Mutating an antibody Fv against a Flavobacterium AlpA family protein

The target is an AlpA family phage regulatory protein from Flavobacterium sp.: MKPVKILRLPEVLERYGKKETSYREAMASGLVPMFVQLGGRSVGVPEHELDQVIRARIAGLSDDEIRKLVTRIHEERARIAAELIGGAA

The starting Fv, numbered sequentially along each chain, is: VH: QVQLQESGPGLVKPSQTLSLSCTVSGGSVSSSWDQWSWIRQYPGKGLEWIGYIYANGNALYNPSLKSRITISQHTSENQFSLKLNSVTVADTAVYYCARKEMKLGRPNGLDIWGQGTMVTVSS VL: QSVLTQPPSASGSPGQSVTISCTGTSSLMGLLSRVSWYQHHPGKAPKLIISEDSNRPSGVPDRFSGSKSGNTASLTVSGLQAEDEAEYYCSSWLFSVVAVFGGGTKLTVL

This is the structural model for those sequences.
């Protein structure tokens, strides 16, 4: 398995290149990955997920194409969650 | 204030498609801040999440049900819908629509629910 | 059976406190999950009373509190009132995208 790095919020905003308010608006619109919880009040985004979205922006993909990408990213999270739920039973 | 109301048939025969609608009042189904959800409650048992639809019309489904579900947005009617194919008696449940509200930063909860509609699958 | 375990029933007298537990595996209840609680009076819409383990939405009385420690989340209802008689469901949210629910607890006010 490849190592997974979760970027904390300051790193997420630095890479995204905008303020937290802008990231949260994009998140609500389905244009960036949703935060994952890191304990306490901390949130983050898996590095590979954020990188995919940034690369799509650089490549000039439309908002609609980016929303489809983000949906696929969240579907992978749901698949992983289902494995954890099934293993818990 | 946002309110949700489910509608649809109370009885469906096995192997048919269950179709339900949820009407949104006091808000817009196309609000970018909201995700519109379906949940069901088995008789005498707990709840099961079915899926969400985003403002852009894309949906995220429970993987255990994904092959049978379609959730759609109907902006002109200010509604969203659930279709569940090939139903069996095991799909008998109270079906709820609900809102997952994103603006206040609380994505891990459903803050507004409909009253629910009972659907029985029986010949 | 539910992957989140709640007691089937709980009870208390008016003015007392009652705590309802919700237990799952470390996969379901760990640091990457968040718990919400719902109150359901028969014939009415379910109501969100706790989200994000311990957040109380606007309009929910402060006598409702939530916590999570280890693999167990707890809902505490203090100053118990007759209107608190209802079913209570916990839910664990994974990666902010998937929810699983407990089997519910019927709270009786004696």
């Amino acid at each position: 398995m490849k190592p997974v790095k979760i970027l904390r919020l300051p790193e997420v905003l630095e890479r995204y290149g905008k303020k937290e308010t802008s990231y949260r608006e994009a998140m609500a619109s389905g244009l960036v990955p949703m935060f994952v919880q890191l304990g306490g009040r901390s949130v983050g985004v898996p590095e590979h997920e954020l990188d995919q979205v940034i690369r799509a922006r650089i490549a000039g993909l439309s908002d609609d194409e980016i929303r489809k990408l983000v949906t696929r990213i969240h579907e992978e999270r749901a698949r992983i969650a289902a494995e954890l739920i099934g293993g818990a039973a | 204030q946002v309110q949700l109301q489910e509608s649809g048939p109370g009885l469906v025969k096995p192997s048919q498609t269950l179709s339900l609608s949820c009407t949104v009042s006091g808000g817009s189904v196309s609000s970018s801040w909201d995700q519109w959800s379906w949940i069901r409650q088995y008789p005498g048992k707990g709840l099961e999440w079915i899926g969400y639809i985003y403002a852009n019309g894309n949906a995220l489904y429970n993987p255990s049900l994904k092959s049978r579900i379609t959730i759609s947005q109907h902006t002109s009617e200010n509604q969203f819908s659930l279709k569940l194919n090939s139903v069996t008696v095991a799909d008998t449940a109270v079906y709820y629509c609900a809102r997952k509200e994103m603006k206040l930063g609380r994505p891990n909860g459903l803050d507004i629910w409909g009253q629910g509609t009972m659907v029985t699958v029986s010949s | 059976q539910s992957v989140l375990t709640q007691p089937p029933s709980a009870s208390g007298s008016p003015g007392q406190s009652v705590t309802i537990s919700c237990t799952g595996t470390s996969s379901l209840m760990g640091l990457l999950s968040r718990v919400s609680w719902y109150q359901h009076h028969p014939g009415k819409a379910p109501k969100l009373i706790i989200s994000e383990d311990s957040n109380r939405p606007s309009g929910v009385p402060d006598r409702f509190s939530g916590s999570k420690s280890g693999n167990t989340a707890s809902l505490t209802v203090s100053g118990l009132q007759a209107e608190d008689e209802a079913e209570y469901y916990c839910s664990s949210w994974l990666f902010s995208v998937v929810a699983v629910f407990g089997g519910g607890t019927k709270l009786t006010v004696l």

Structures and outcomes alike are computed rather than measured, with each effect resting on a model's rating of the interface.

Problem: Does the light S96L variant bind more tightly or more loosely than the starting design?

Solution: More loosely, by prediction. Ser96 in CDR-L3 hydrogen-bonds to the backbone of the target's Phe35. Leucine is bulkier and cannot make that side-chain bond. The variant has no reliable pose, so crowding is only a plausible explanation.

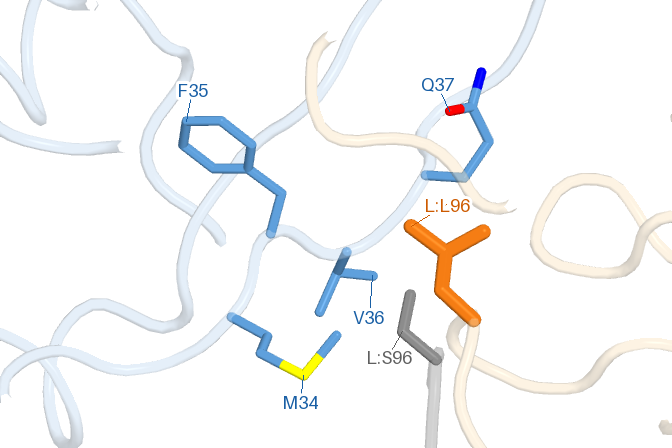
Light S96L beside target Met34, Phe35, Val36 and Gln37, with the old side chain gray, the new one orange and the target's residues blue. Throughout, dashed lines are the polar contacts of just the one model drawn; some don't hold up in repeat predictions, and the text doesn't count them.

Problem: How does heavy N56S affect the favourability of binding?

Solution: Predicted favourability goes up, and this becomes the working design. Asn56 in CDR-H2 rests against the target's Arg67, whereas serine only grazes Arg67 and Ser29. Elsewhere, light Val3 reaches target Ile85 and light Val97 leaves target Met34. A smaller side chain may let the Fv settle more comfortably.

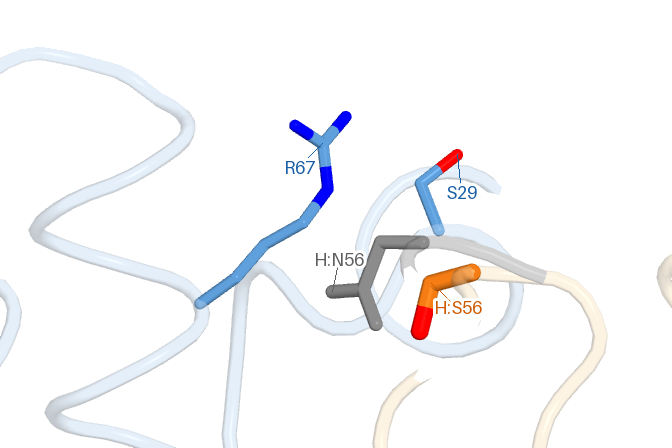
Heavy N56S with target Ser29 and Arg67.

Problem: Do heavy S32I, Y54Q and G105F together improve binding?

Solution: Yes, the model says, and all three are carried forward. Ile32 in CDR-H1 firms up a faint contact with the target's Ala28. Position 54 trades a hydrogen bond to target His74 for one to the Ala28 backbone. In CDR-H3, Phe105 lies against target Phe35, which glycine hardly reached, although heavy Met102 loosens from target Met34. Added nonpolar contact may help, but no mutation can be credited separately.

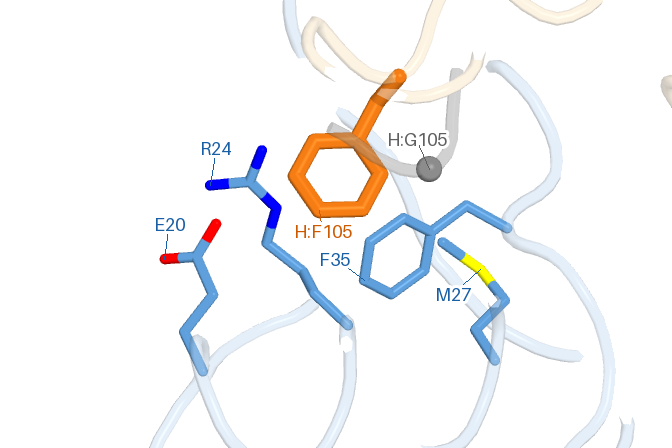
Heavy G105F with target Glu20, Arg24, Met27 and Phe35.

Problem: Is the heavy K103W variant a worse binder than the working design?

Solution: Yes, it is predicted to be worse. Lys103 in CDR-H3 only brushes the target's Arg24. Trp103 hydrogen-bonds to it through the backbone, and heavy Met102 regains target Met34. These added contacts do not explain the decline, and lysine stays.

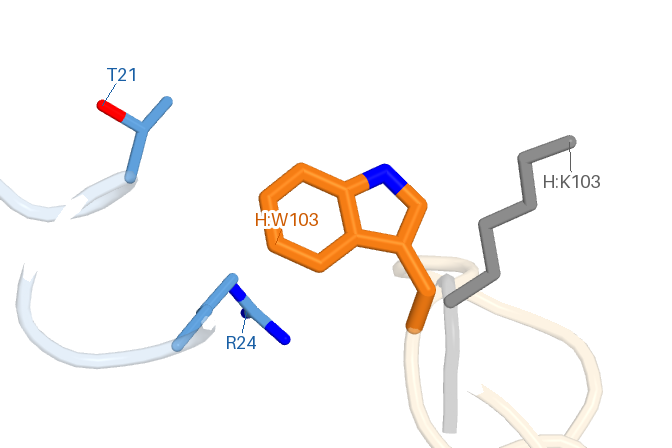
Heavy K103W with target Thr21 and Arg24.

Problem: Do light L28I and V100L help, hurt or make no difference?

Solution: They are neutral in the prediction and are not kept. Both positions still contact the target's Ile85, though position 28 loses target Ala88 and light Val3 loses target Ala89. This end of the target's helix seems to tolerate modest aliphatic swaps.

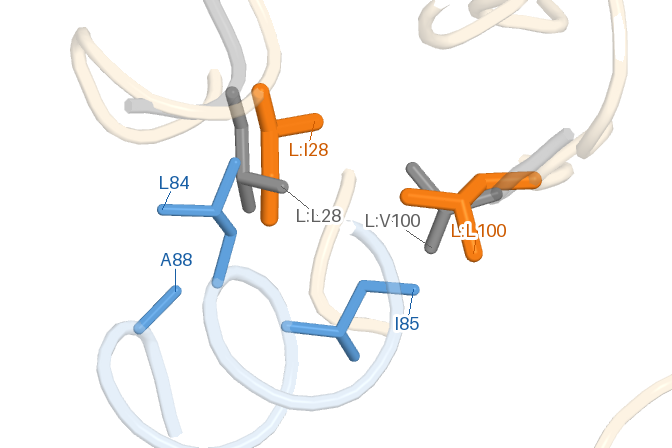
Light L28I and V100L with target Leu84, Ile85 and Ala88.

Problem: What do light L28Y, L94V and F95Y do to affinity?

Solution: Predicted affinity falls sharply. In the working design these residues cover one face of a target helix: Leu28 meets Ile85 and Ala88, Leu94 meets Ala81 and Ile85, and Phe95 meets Arg77, Ile80, Ala81 and Leu84. Two tyrosines and a shortened side chain may fit this largely nonpolar face poorly, but no dependable pose emerges to show how.

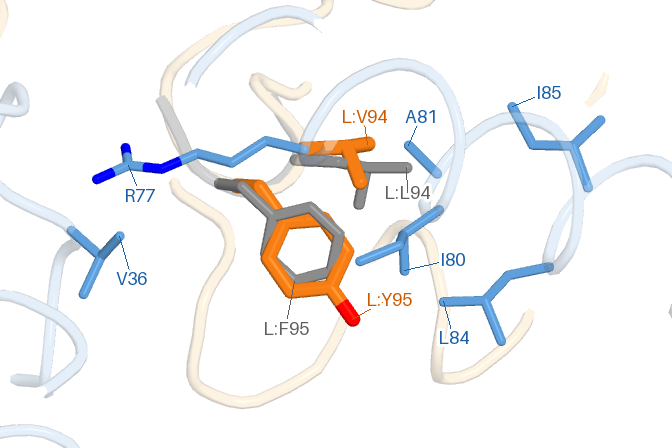
Light F95Y and L94V with target Val36, Arg77, Ile80, Ala81, Leu84 and Ile85.

Problem: Does the variant with heavy Y52V and light L31F bind more tightly or more loosely?

Solution: Far more loosely, as modelled. Heavy Tyr52 skims the target's Met34 and His74, while valine makes no lasting contact. Light Phe31 meets target Leu38, as leucine did. Heavy Trp33 loses target Ala28, and heavy Arg106 comes near the like-charged target Arg41. Tyr52 may support neighbouring loops, though its role is not isolated.

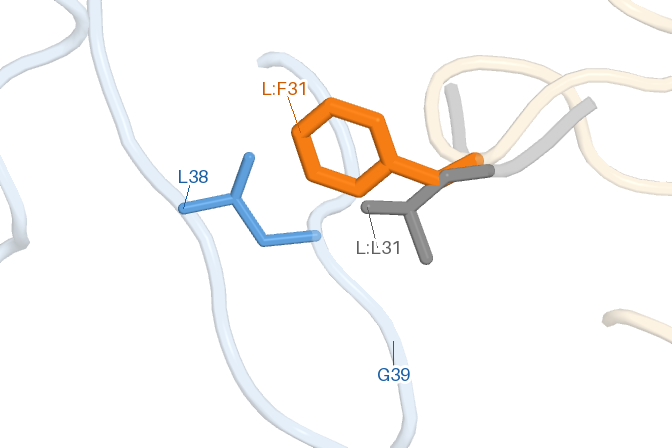
Light L31F with target Leu38 and Gly39.

Problem: How do light L31F, F95V and V100I affect the favourability of binding?

Solution: Computed favourability goes down. Phe31 adds the target's Gly39 to its Leu38 contact, and Ile100 stays on target Ile85. Val95 retains its contact and backbone hydrogen bond with target Arg77 but gives up Ile80, Ala81 and Leu84. Light-chain contacts with target Ala88 and Ala89 also go. Valine may be too short to cover the helix.

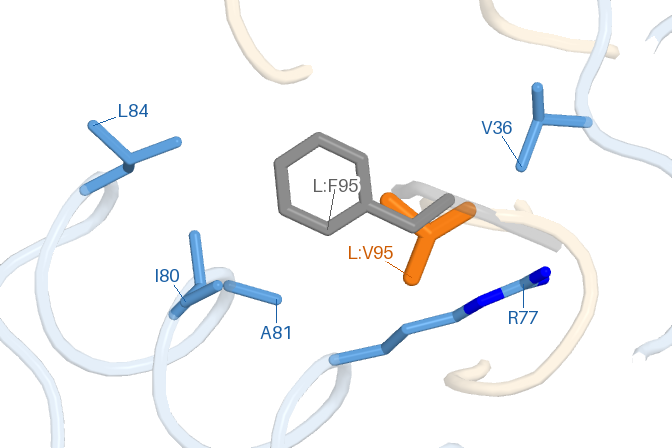
Light F95V with target Val36, Arg77, Ile80, Ala81 and Leu84.

Problem: Do light R34D and F95A improve binding?

Solution: No, predicted binding gets worse. Arg34 in CDR-L1 lies against the target's Gln37 and Gly39 and hydrogen-bonds to the Gly40 backbone, while aspartate merely grazes Gln37. Ala95, like valine, holds only target Arg77. The repeated loss suggests that position 95 needs more nonpolar reach, though Asp34 could share the cost.

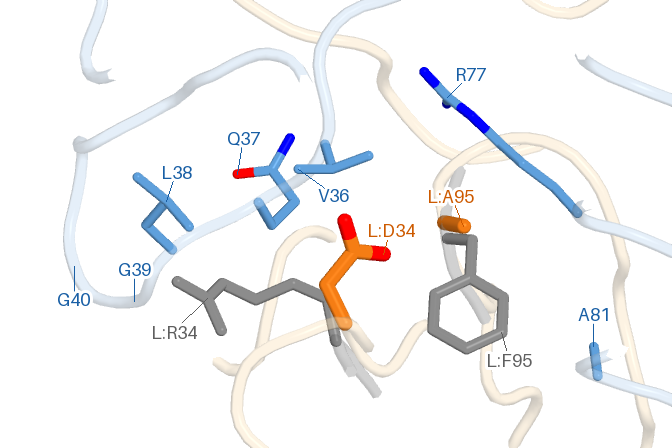
Light F95A and R34D with target Val36, Gln37 through Gly40, Arg77 and Ala81.

Problem: Is the variant with heavy M102L and L104G a worse binder than the working design?

Solution: No, it is predicted to be better, and it becomes the working design. Leu102 lightly touches the target's Ala28 and Met34, much as methionine did, but no longer Met27. Gly104 makes a backbone hydrogen bond to target Arg24, which leucine only skimmed. Glycine's flexibility may help CDR-H3 settle, although the two mutations are not separated.

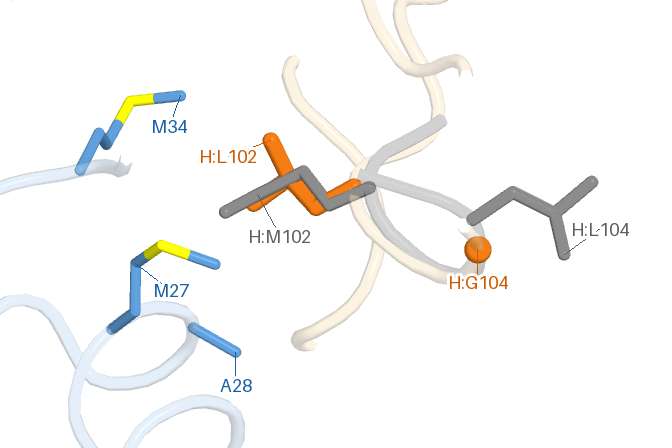
Heavy M102L and L104G with target Met27, Ala28 and Met34.

Problem: Does light R34D alone help, hurt or make no difference?

Solution: It is computed to be neutral, so the working design stands. Arginine here now contacts only the target's Gln37, and aspartate does the same. Heavy Phe105 gains a backbone hydrogen bond to target Arg24 and heavy Arg106 meets target Arg41, without net benefit. Positive charge at light position 34 appears dispensable.

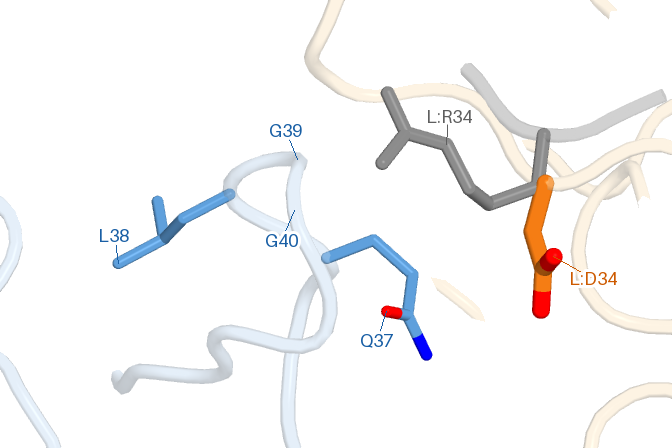
Light R34D with target Gln37, Leu38, Gly39 and Gly40.

Problem: What do light R34D, F95L and S96G do to affinity?

Solution: Predicted affinity increases, and all three are kept. Asp34 now hydrogen-bonds to the target's Gln37 through both backbone and side chain. Leu95 loses target Leu84 but keeps Arg77, Ile80 and Ala81. Gly96 gives up the bond to target Phe35, so the earlier trouble with Leu96 more likely reflects bulk.

Heavy Leu102, Lys103 and Phe105 gain contacts with target Met34, Arg24 and Leu9 respectively, while heavy Gln54 loses its bond to target Ala28 and light CDR-L1 loses some helix contact. Since R34D alone is neutral, the gain probably needs one or both CDR-L3 mutations.

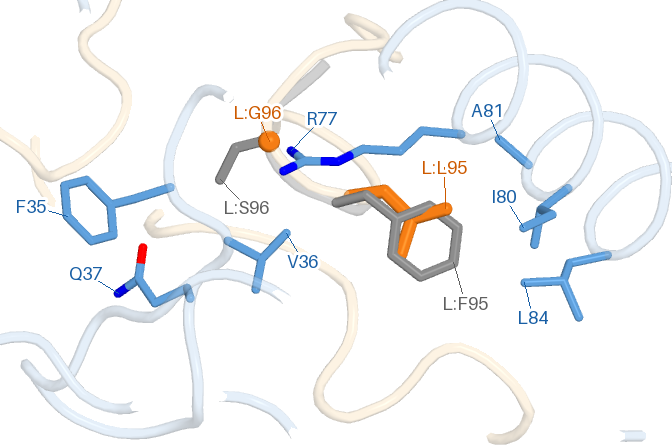
Light F95L and S96G with target Phe35, Val36, Gln37, Arg77, Ile80, Ala81 and Leu84.

Problem: Does the light V97Y variant bind more tightly or more loosely?

Solution: Much more loosely, according to the prediction. Val97 in CDR-L3 nestles among the target's Met34, His74 and Arg77. Tyrosine is probably too large for that space, though the model finds no trustworthy pose to confirm it.

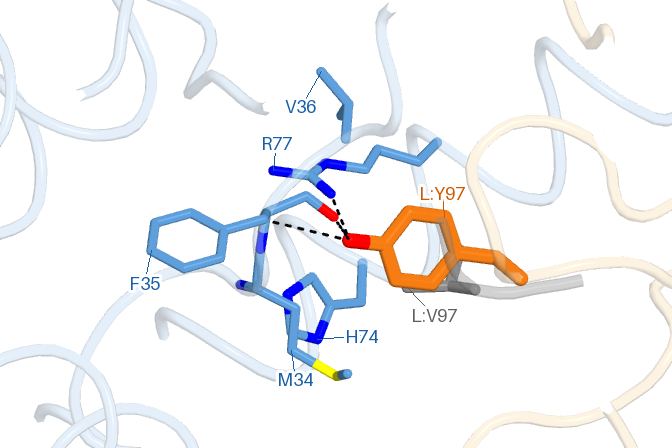
Light V97Y with target Met34, Phe35, Val36, His74 and Arg77.

Problem: How do heavy S56H, L60E and F105W affect the favourability of binding?

Solution: Modelled favourability drops steeply. Position 56 shifts from the target's Ser29 to Arg67. Glu60 keeps leucine's contacts with target His74 and Glu75, but sets one acid beside another. Phe105 spans target Leu9, Glu20, Arg24, Met27 and Phe35, whereas tryptophan keeps only Glu20 and makes a backbone bond to Arg24. Heavy Trp33, Asn58 and Pro63 also lose contacts. Repulsion and excess bulk could both contribute.

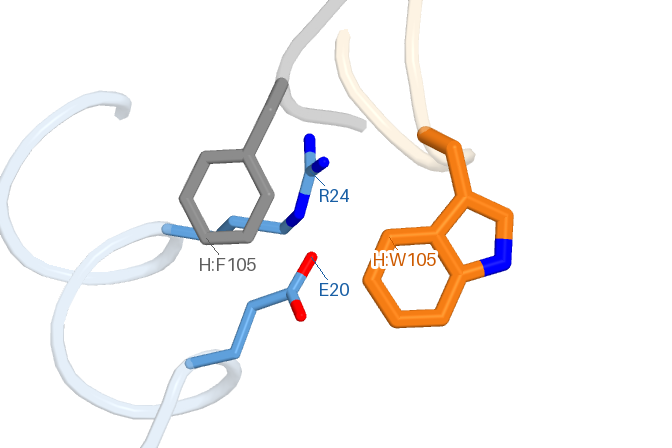
Heavy F105W with target Glu20 and Arg24, the old binder laid onto the new pose.

Problem: Do heavy N58L, heavy F105N and light L94Y improve binding?

Solution: No, they make predicted binding much worse. Leu58 touches the target's Gly30 but cannot replace asparagine's hydrogen bonds to Thr71 and the Arg67 backbone. Asn105 holds no stable contact, and heavy Leu102, Lys103 and Arg106 lose contacts too. Light Tyr94 keeps target Ala81 and exchanges Ile85 for Leu84. Losing a polar anchor and an aromatic one together is the likely cause.

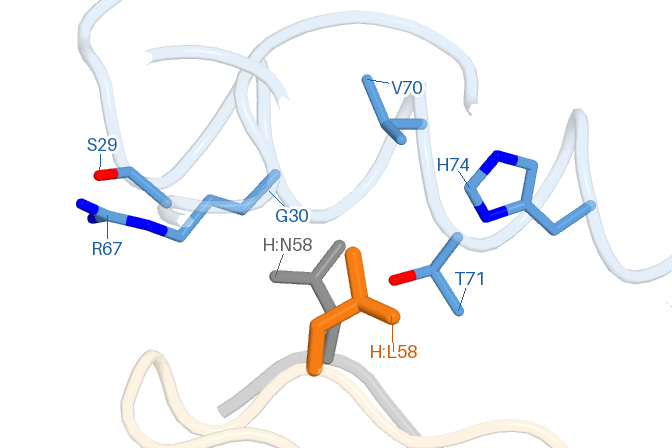
Heavy N58L with target Ser29, Gly30, Arg67, Val70, Thr71 and His74.

Problem: Is the variant with heavy S56T and L102N a worse binder than the working design?

Solution: Yes, it is predicted to be far worse. Thr56 keeps the target's Ser29 and adds Arg67. Leu102 sits against target Ala28 and Met34, but asparagine only brushes Met27 and Met34. Light Val97 also loses Met34, and light Asp34 loses a hydrogen bond to target Gln37. A polar amide may suit this nonpolar patch badly, though threonine could contribute.

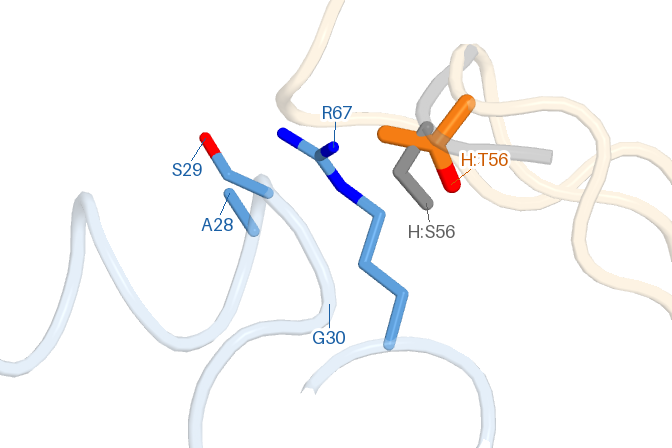
Heavy S56T with target Ala28, Ser29, Gly30 and Arg67.

The best design overall carries heavy S32I, Y54Q, N56S, M102L, L104G and G105F with light R34D, F95L and S96G. It is predicted to bind far better than the starting design, with a confidently modelled interface.

Its sequence is: VH: QVQLQESGPGLVKPSQTLSLSCTVSGGSVSSIWDQWSWIRQYPGKGLEWIGYIQASGNALYNPSLKSRITISQHTSENQFSLKLNSVTVADTAVYYCARKELKGFRPNGLDIWGQGTMVTVSS VL: QSVLTQPPSASGSPGQSVTISCTGTSSLMGLLSDVSWYQHHPGKAPKLIISEDSNRPSGVPDRFSGSKSGNTASLTVSGLQAEDEAEYYCSSWLLGVVAVFGGGTKLTVL

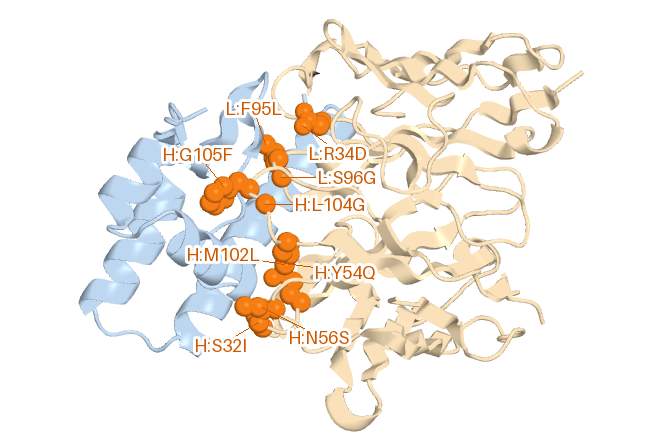
The whole final complex, with the target pale blue, the binder pale orange and the side chains that differ from the start as orange spheres.

Against this target, the predictions favor nonpolar coverage of two regions. Heavy Ile32, Trp33, Leu102 and Phe105 cover the surface around the target's Arg24, Met27, Ala28, Met34 and Phe35. Light Leu94, Leu95, Val97 and Val98 follow the target's helix from His74 to Ile85, with leucine or phenylalanine preferred at 95. Polar anchors complete the modelled interface: heavy Asn58 bonds to target Arg67 and Thr71, heavy Lys66 forms a salt bridge with target Glu75, and light Asp34 bonds to target Gln37.

The predictions also favor small residues at heavy 56, heavy 104 and light 96. The clearest things to avoid are leucine at light 96, tyrosine at light 97 and tryptophan at heavy 103. Evidence from combined mutations argues more tentatively against very short side chains at light 95, polar ones at heavy 102 or 105, tryptophan at heavy 105, an acid at heavy 60, and replacing heavy Tyr52 or Asn58.